Q: How does a small binder grip a site where aromatic rings lie among histidines, threonines and arginines, so that covering a greasy surface can also strip water from polar groups? The target is an RNA 2',3'-cyclic phosphodiesterase from Pseudonocardiaceae.

Target sequence: MRLFTAAIPPREVREHLAEALATTSGADWVPQESWHITIGYYGEDDPAARAPWVRERTQGLAAPRVSLTGAGNFGHTLWMGVSRVDPAFDALGRALRWNDRHEWHPHLTIGHGDPLALPYESPEWTINEIVLIGAAQRYEYTVLDRFEFAAKATSPVPDAP

Starting 66-residue minibinder: MSKLELLRRLKNYKKENVDVIVKYLEELEKESEGKTEEEWAEASVFHLKDAFGEDDVEYLLEEVAQ

Here is the predicted structure of the unmutated complex.
């Protein structure tokens, strides 16, 4: 079973993105229920071993604050970027990836087609948890475990669900 | 098609924003010391998936295979 860790945008952010995409055409859209931001990729791996490893590596990390930032693409794969302003997000990547000296291009894949000319920025949200996902086939994902971050001590703004 | 041949095709793909992926692949070539070409290709595909997402890299490699 192929394993990866991910953040899933909350419903408010997913709805905001879906409304923006509804004004465009010409792409083969990824289903909204499959939307995620990959943090770490582990290949074929054992969830019974990986889940405790993820739990250990996320201990003491702050919940990152992020937004989706602008459309991009790799060839015909279309995505939204993720803001890198909060250092807690890069700290999460360093904790859960094999090697922090290698490139990391976190993004949310939205579909396949010709590049979009779509200016977009989502509302900000706090990543209160990440998930361990098992993939049987492309876009067939199962949440195998969840990992919550510590809440901020003085955060009066409502967090994402 | 072998992972090595796919990576060779990827280096020549010359599509929009694939340059960032190709530049990363060139950095991985600097870490090939002590590996066979097959070992390097296997490791490099893994690192690409780590950097750019598994399904996105698989999609891209399928495009280059055509």
């Amino acid at each position: 079973m192929r394993l990866f860790t991910a953040a899933i945008p909350p419903r408010e952010v997913r709805e905001h993105l879906a409304e923006a995409l509804a004004t465009t055409s010409g792409a083969d859209w990824v289903p909204q229920e499959s939307w995620h931001i990959t943090i770490g990729y582990y290949g074929e791996d054992d969830p019974a071993a990986r889940a405790p490893w993820v739990r250990e590596r996320t201990q003491g990390l702050a919940a990152p604050r992020v937004s989706l930032t602008g459309a991009g693409n790799f060839g015909h794969t279309l995505w939204m970027g993720v803001s890198r302003v909060d250092p807690a997000f890069d700290a999460l990547g360093r904790a859960l990836r094999w090697n922090d000296r290698h490139e990391w291009h976190p993004h949310l894949t939205i579909g396949h087609g010709d590049p979009l000319a779509l200016p977009y920025e989502s509302p900000e949200w706090t990543i209160n948890e990440i998930v361990l996902i098992g993939a049987a086939q492309r876009y067939e994902y199962t949440v195998l475990d969840r990992f919550e971050f510590a809440a901020k001590a003085t955060s009066p703004v409502p967090d994402a669900p | 098609m072998s992972k090595l041949e796919l990576l060779r095709r990827l280096k020549n793909y010359k599509k929009e924003n694939v340059d960032v992926i190709v530049k990363y692949l060139e950095e991985l070539e600097k870490e090939s010391e002590g590996k066979t070409e097959e070992e390097w290709a296997e490791a490099s595909v893994f690192h690409l998936k780590d950097a750019f997402g598994e399904d996105d890299v698989e999609y891209l490699l399928e495009e280059v295979a055509q």

A: It has to balance packing against hydrogen bonding and charge. Every structure and change in binding here is predicted, not measured. Each candidate is compared with the template, the best design so far. Replaced residues belong to the binder, and their contact partners to the target.

Q: Ile21 in helix 2 rests on Phe74, and Glu58 in helix 4 grazes Arg138. Where does Ile21→Leu + Glu58→Leu stand?

A: Level with the template in predicted binding. Leu21 keeps the Phe74 contact and Leu58 settles against Arg138, apparently adding little.

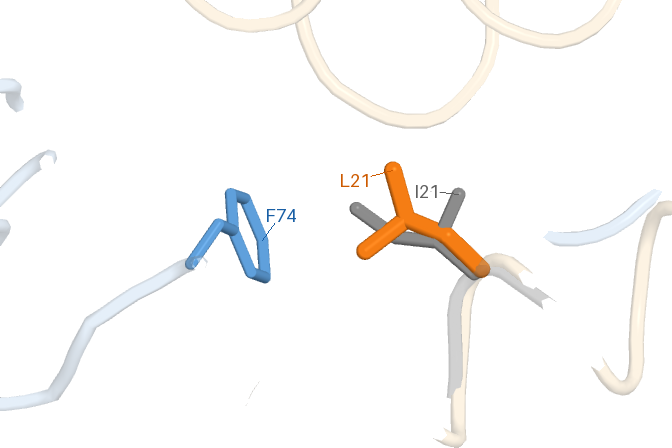
Ile21→Leu beside target Phe74, with the old side chain gray, the new one orange and target residues blue. Each close-up shows one of several predicted models, with close polar atoms joined by dashes; the text follows the consensus of the predictions, so the two can differ.

Q: Glu31 in helix 2 hydrogen-bonds to His102, while Glu54 in helix 4 pairs with Arg2 and bonds to Tyr41. Would Glu31→Leu + Glu54→Ile destabilise the complex?

A: No, predicted stability stays about the same. Leu31 has no lasting contact, but Ile54 lies against Phe4 and Tyr41, perhaps offsetting the lost polar bonds.

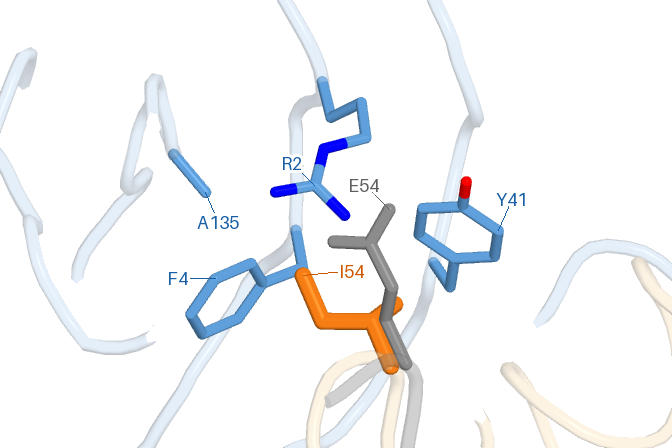
Glu54→Ile with target Arg2, Phe4 and Tyr41.

Q: Loop residues Glu16 and Val18 only brush the target around Gly75. What would you anticipate from Glu16→Tyr + Val18→Ala?

A: Essentially no change in computed binding. Ala18 makes no steady contact, while Tyr16 reaches Gly75, His76 and Pro115 and hydrogen-bonds to Asp114. The contacts do not explain why this brings no gain.

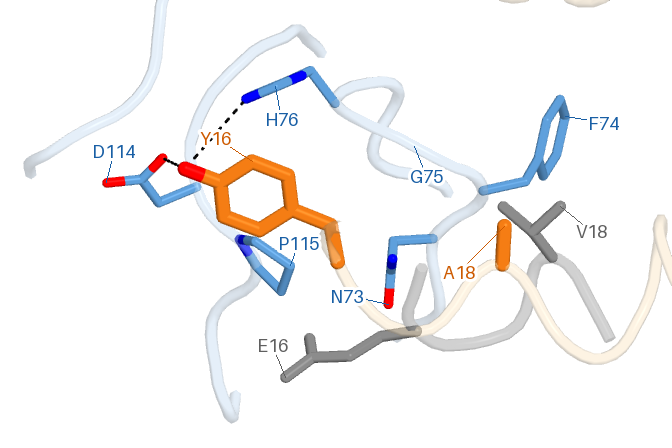
Glu16→Tyr + Val18→Ala with target Gly75, His76, Asp114 and Pro115.

Q: Asp50 in helix 3 forms a salt bridge with Arg97, as Glu62 in helix 4 does with Arg138. Plainly, does Asp50→Gln + Glu62→Tyr help or harm?

A: Neither, really, in the prediction. Gln50 leans on Trp98 and Tyr62 finds no stable partner. The bridges may be worth little because water competes for those charges.

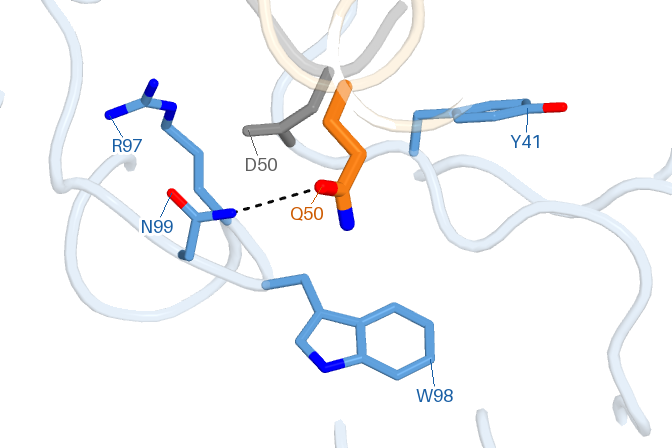
Asp50→Gln near target Arg97 and Trp98.

Q: Loop residue Asn17 hydrogen-bonds to Asn73, and Glu54 holds Arg2 and Tyr41. How does Asn17→Gln + Glu54→Tyr rank against the template?

A: Their modelled binding looks equivalent. Gln17 touches Asn73 without the bond; Tyr54 bonds to Arg2 and contacts Tyr41 and Ala135. Position 54 seems to accept varied chemistry.

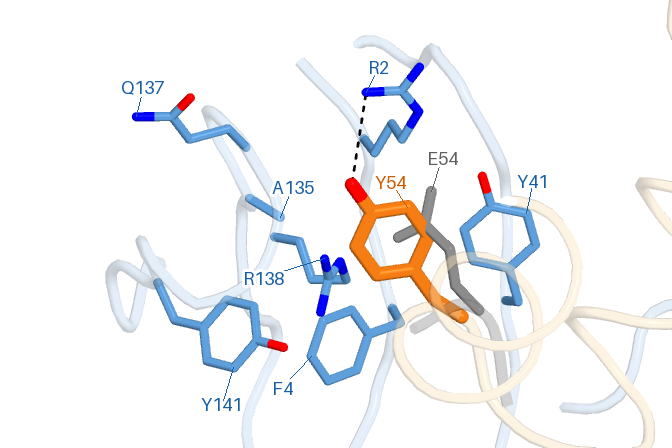
Glu54→Tyr with target Arg2, Tyr41 and Ala135.

Q: Val18 skims Phe74 and Gly75, and His47 in helix 3 rests on His102. Does Val18→His + His47→Ser enhance affinity?

A: No, predicted affinity is comparable. His18 has no steady partner and Ser47 just grazes Trp98 and Asn99, suggesting neither original side chain contributes much here.

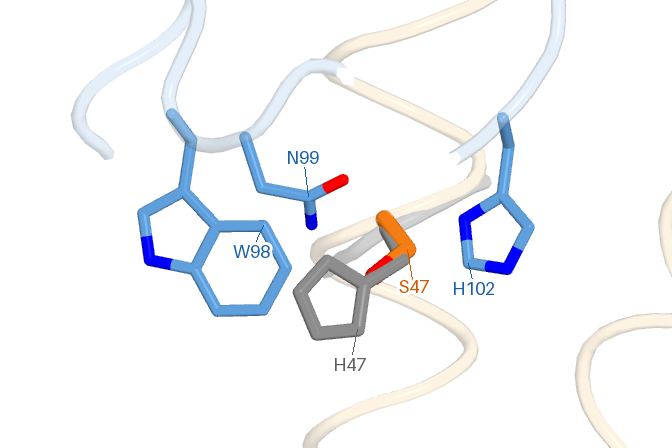
His47→Ser near target Trp98, Asn99 and His102.

Q: With Glu16 brushing Asn73 and Gly75, and Asn17 bonded to Asn73, where does Glu16→Tyr + Asn17→Asp stand?

A: Level with the template, as computed. Tyr16 again reaches His76, Asp114 and Pro115, while Asp17 loses the Asn73 bond. These loop contacts may be minor, or may cancel.

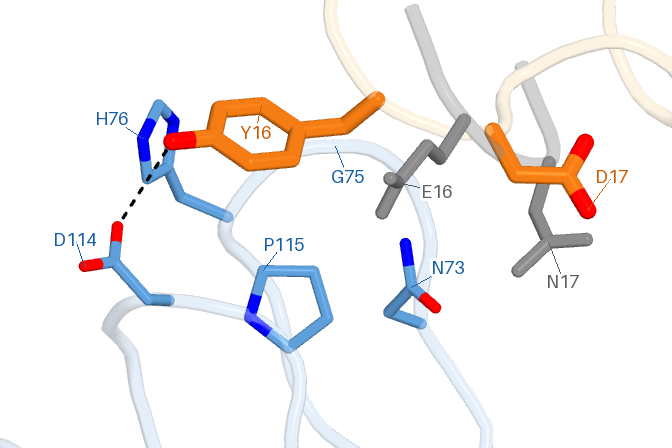
Glu16→Tyr + Asn17→Asp with target Asn73, His76, Asp114 and Pro115.

Q: Phe52 in helix 3 nestles against Phe74 and His105. Asp56 in helix 4 touches Thr77 and hydrogen-bonds to His107 and Thr109. Would Phe52→Arg + Asp56→Leu destabilise the complex?

A: Yes, the predicted destabilisation is large. No reliable pose emerges, so new contacts are unknown. Putting a charge where a ring packed could be costly, though this pair alone cannot assign blame.

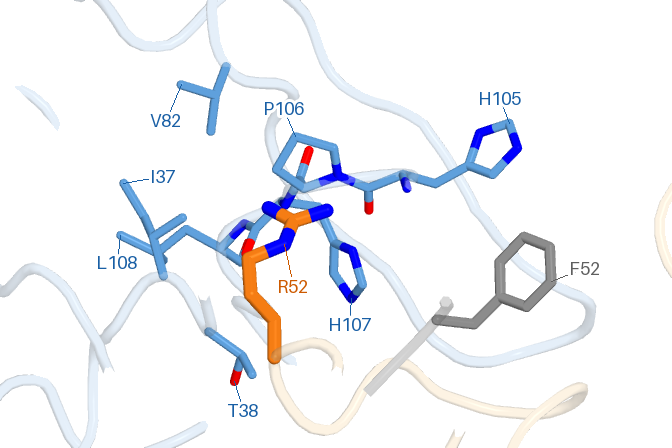
Phe52→Arg, laid onto the template's pose, near target Thr38, His105 and His107.

Q: Asn17 bonds to Asn73, and Asp56 to His107 and Thr109. What do you anticipate from Asn17→Ser + Asp56→Tyr?

A: A decline in predicted binding. The pose is too uncertain to read contacts from, though tyrosine may be too bulky at position 56.

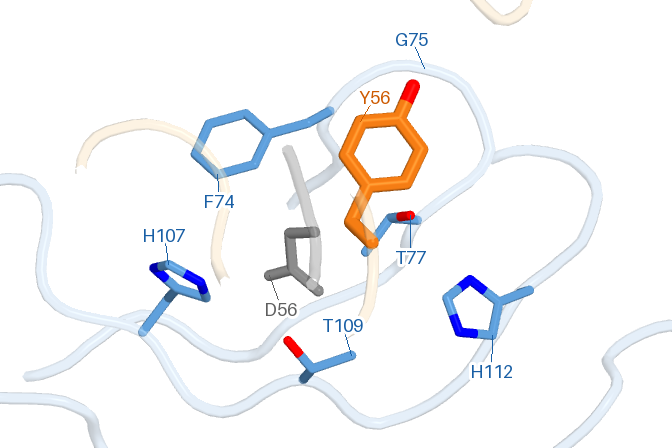
Asp56→Tyr with target Thr77, His107 and Thr109.

Q: Glu16 lightly touches Asn73 and Gly75, and Asp56 has those same bonds. Does Glu16→Asp + Asp56→Leu help or harm?

A: It helps predicted binding greatly, and this becomes the template. Asp16 makes a backbone-to-backbone hydrogen bond with Gly75, and Leu56 fits against Phe74, Thr77 and His107. Removing a charge from this partly greasy spot may spare the cost of dehydrating it, although neither replacement is isolated. Since leucine is tolerated here, Arg52 looks the likelier cause of the earlier loss.

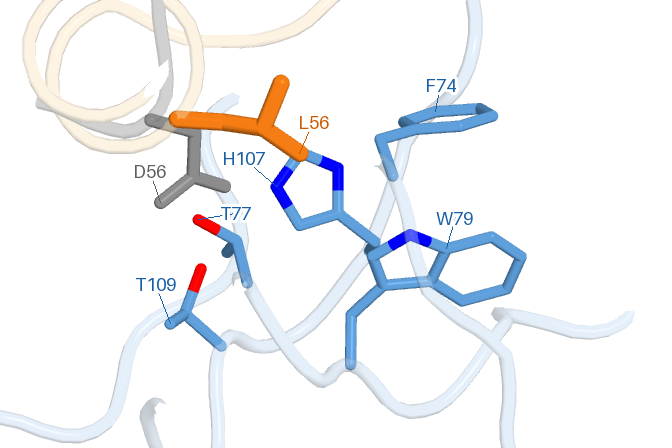
Asp56→Leu among target Phe74, Thr77 and His107.

Q: In helix 3, Phe46 lies against Tyr41, Tyr42 and Trp98, while Ala51 touches Glu103 and shares a backbone bond with His105. How does Phe46→Lys + Ala51→Val rank?

A: The template is predicted to bind far more strongly. Lys46 meets the same rings, but probably suits them less than phenylalanine does. Val51 keeps the backbone bond yet loses Glu103, so both may contribute.

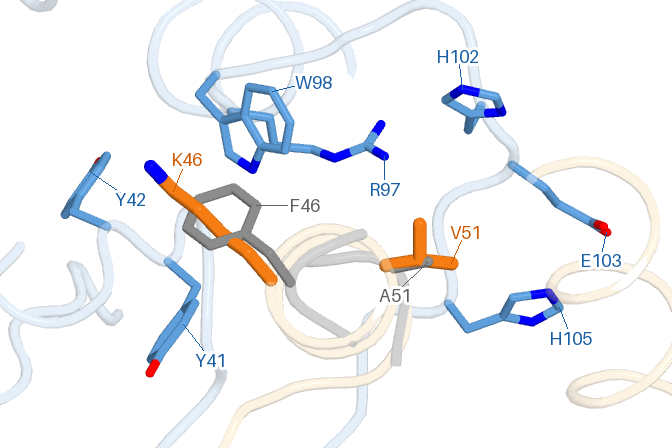
Phe46→Lys + Ala51→Val with target Tyr41, Tyr42, Trp98, Glu103 and His105.

Q: Val20 in helix 2 touches Phe74, and Glu62 pairs with Arg138. Does Val20→Tyr + Glu62→Ile enhance affinity?

A: No, expected affinity is sharply diminished. Tyr20 contacts Phe74 and His105, while Ile62 hardly reaches Arg138. Losing that bridge was tolerated in the earlier template, so crowding by tyrosine is plausible, though unproven.

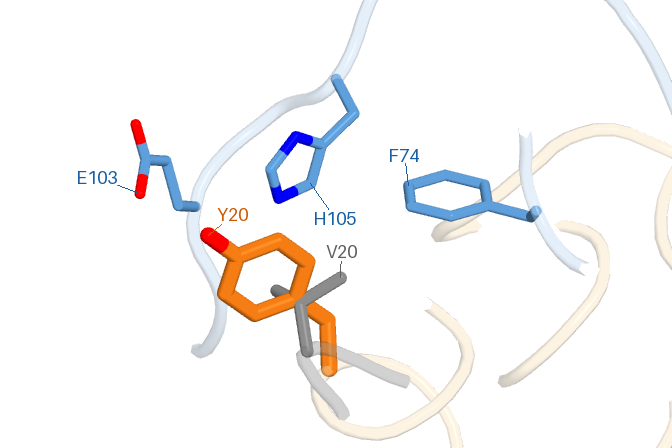
Val20→Tyr near target Phe74, Glu103 and His105.

Q: Gly53, in the loop before helix 4, grazes His107, and Leu56 sits against Phe74, Thr77 and His107. Where does Gly53→Ser + Leu56→Ser stand?

A: Ahead in predicted binding, so it becomes the template. Both serines hydrogen-bond to His107, Ser53 touches Thr38, and binder Asp55 gains bonds to Thr109 and Tyr139. Small hydroxyl groups may satisfy this polar patch without bringing back a charge, but the credit belongs to the pair.

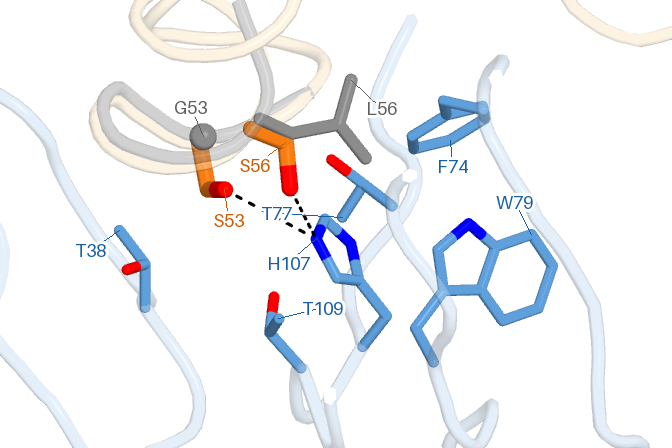
Gly53→Ser + Leu56→Ser with target Thr38, His107 and Thr109.

Q: Asn17 touches Asn73, and Glu58 now forms salt bridges with Arg2 and Arg138. Would Asn17→His + Glu58→Lys destabilise the complex?

A: Yes, the modelled complex is less stable. His17 still touches Asn73, but Lys58 loses both bridges and puts a positive charge near Arg2, making repulsion a likely contributor.

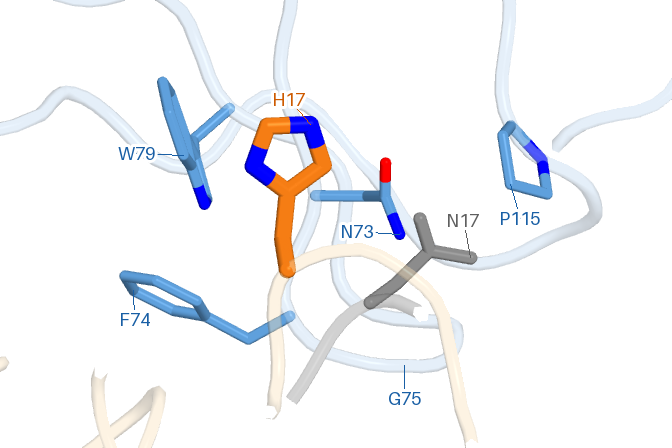
Asn17→His near target Asn73, Phe74 and Gly75.

Q: Ile21 rests on Phe74, and Ser56 bonds to His107. What would you anticipate from Ile21→Met + Ser56→Ala?

A: A decline in computed binding. Met21 keeps Phe74, while Ala56 touches Thr77 and gives up the His107 bond. That suggests the hydroxyl matters, though methionine could share responsibility.

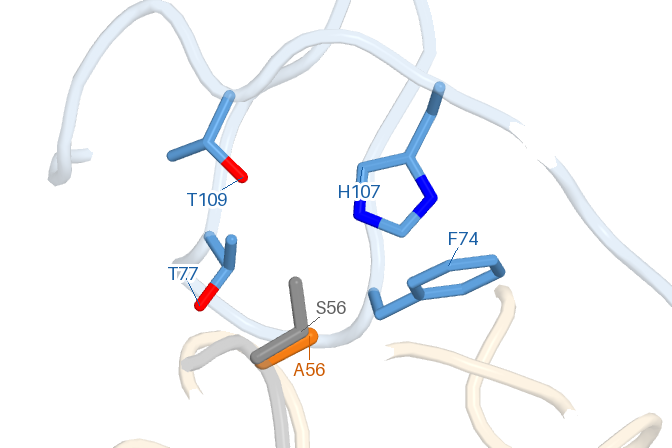
Ser56→Ala with target Thr77, His107 and Thr109.

Q: His47 now lies against Arg101, and Ala51 still meets Glu103 and His105. Does His47→Glu + Ala51→Tyr help or harm?

A: It harms predicted binding badly. Glu47 pairs with Arg101, and Tyr51 makes new contacts from Asn99 to Trp104, but the His105 backbone bond disappears, as do binder Asp50's links to Arg97 and Asn99. The large ring may push helix 3 out of place.

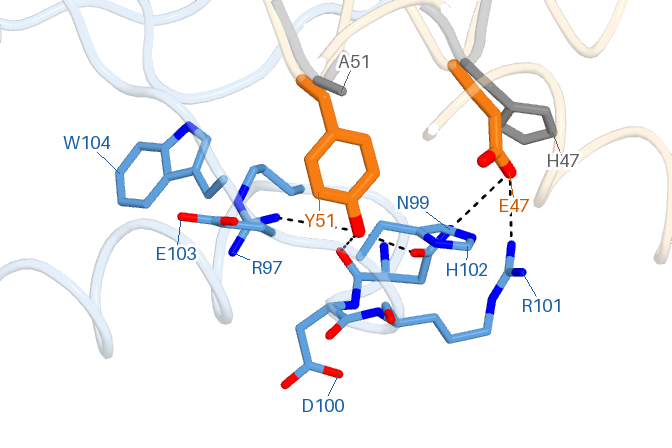
His47→Glu + Ala51→Tyr with target Asn99, Arg101, Glu103 and Trp104.

Q: Glu58 bridges Arg2 and Arg138, and its neighbour Tyr59 leans on His112 and Arg138. Which binds more strongly, Glu58→Ile + Tyr59→Arg or the template?

A: The template, by a wide predicted margin. Ile58 forfeits the bridges, and Arg59 bonds to His112 and Tyr139 but sits near positive Arg138. Charge mismatch probably contributes. Leucine was tolerated at 58 earlier, when there were no such bridges to lose.

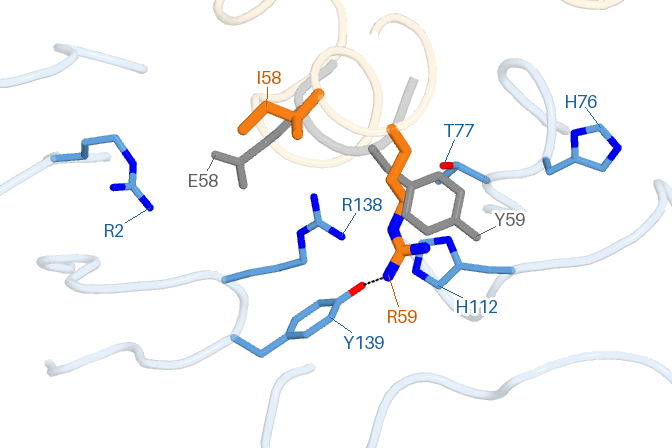
Glu58→Ile + Tyr59→Arg with target Arg2, His112, Arg138 and Tyr139.

Q: Lys49 in helix 3 touches Tyr41 near the like-charged Arg2, and Ala51 meets Glu103 and His105. Does Lys49→Gln + Ala51→Glu enhance affinity?

A: No, predicted affinity is greatly diminished. Gln49 bonds to Tyr41, while Glu51 takes Arg97 from binder Asp50 and loses the His105 backbone bond. Every larger residue tried at 51 accompanies a steep loss, suggesting limited room, though each comes with another replacement.

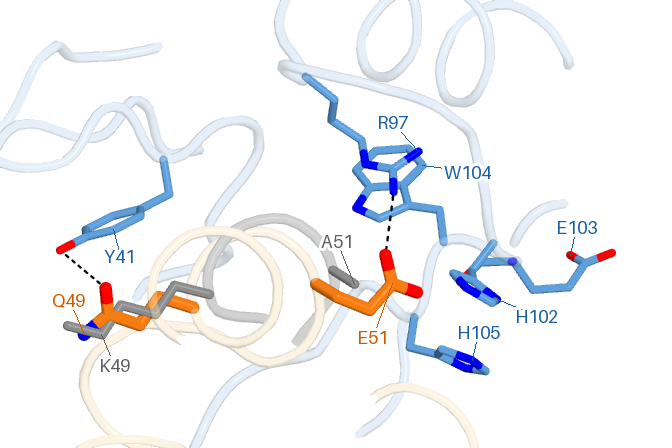
Lys49→Gln + Ala51→Glu with target Tyr41, Arg97 and His105.

Q: Which design is best overall?

A: The one carrying Glu16→Asp + Gly53→Ser + Asp56→Ser, with position 56 reached by way of leucine. Its interface is confidently modelled, and its predicted binding is far better than the starting design's.

Final sequence: MSKLELLRRLKNYKKDNVDVIVKYLEELEKESEGKTEEEWAEASVFHLKDAFSEDSVEYLLEEVAQ

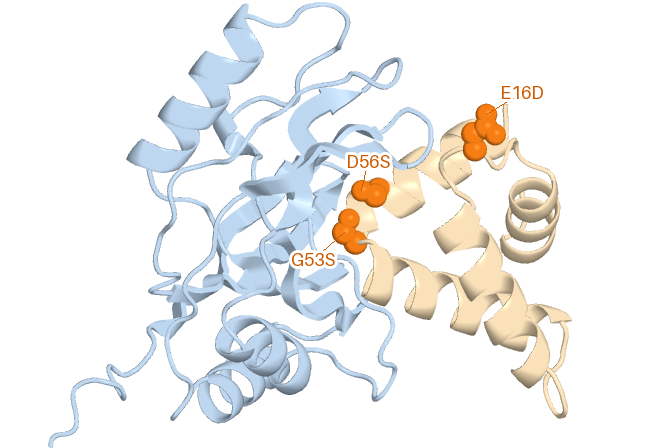
The final complex, with the target pale blue, the binder pale orange and side chains that differ from the start as orange spheres.

Q: What does this target want from a binder?

A: The predictions favor aromatic binder residues at 46 and 52, facing the target's Tyr41, Tyr42 and Trp98 and its Phe74 and His105 respectively. They also favor an aliphatic residue at 21 against Phe74, and a small alanine at 51, where the backbone meets His105. Near target His107 they prefer small, neutral hydrogen bonders at 53 and 56. Binder Asp16 stays beside Gly75, Asp55 bonds to Thr109 and Tyr139, Glu58 faces Arg2 and Arg138, and Tyr59 covers His112.

They disfavor positive charge at binder positions 46, 52, 58 and 59, and bulky rings at 20, 51 and 56, while 18 and 54 appear permissive. Because replacements come in pairs, these preferences remain inferences, and extra contacts alone do not ensure better predicted binding.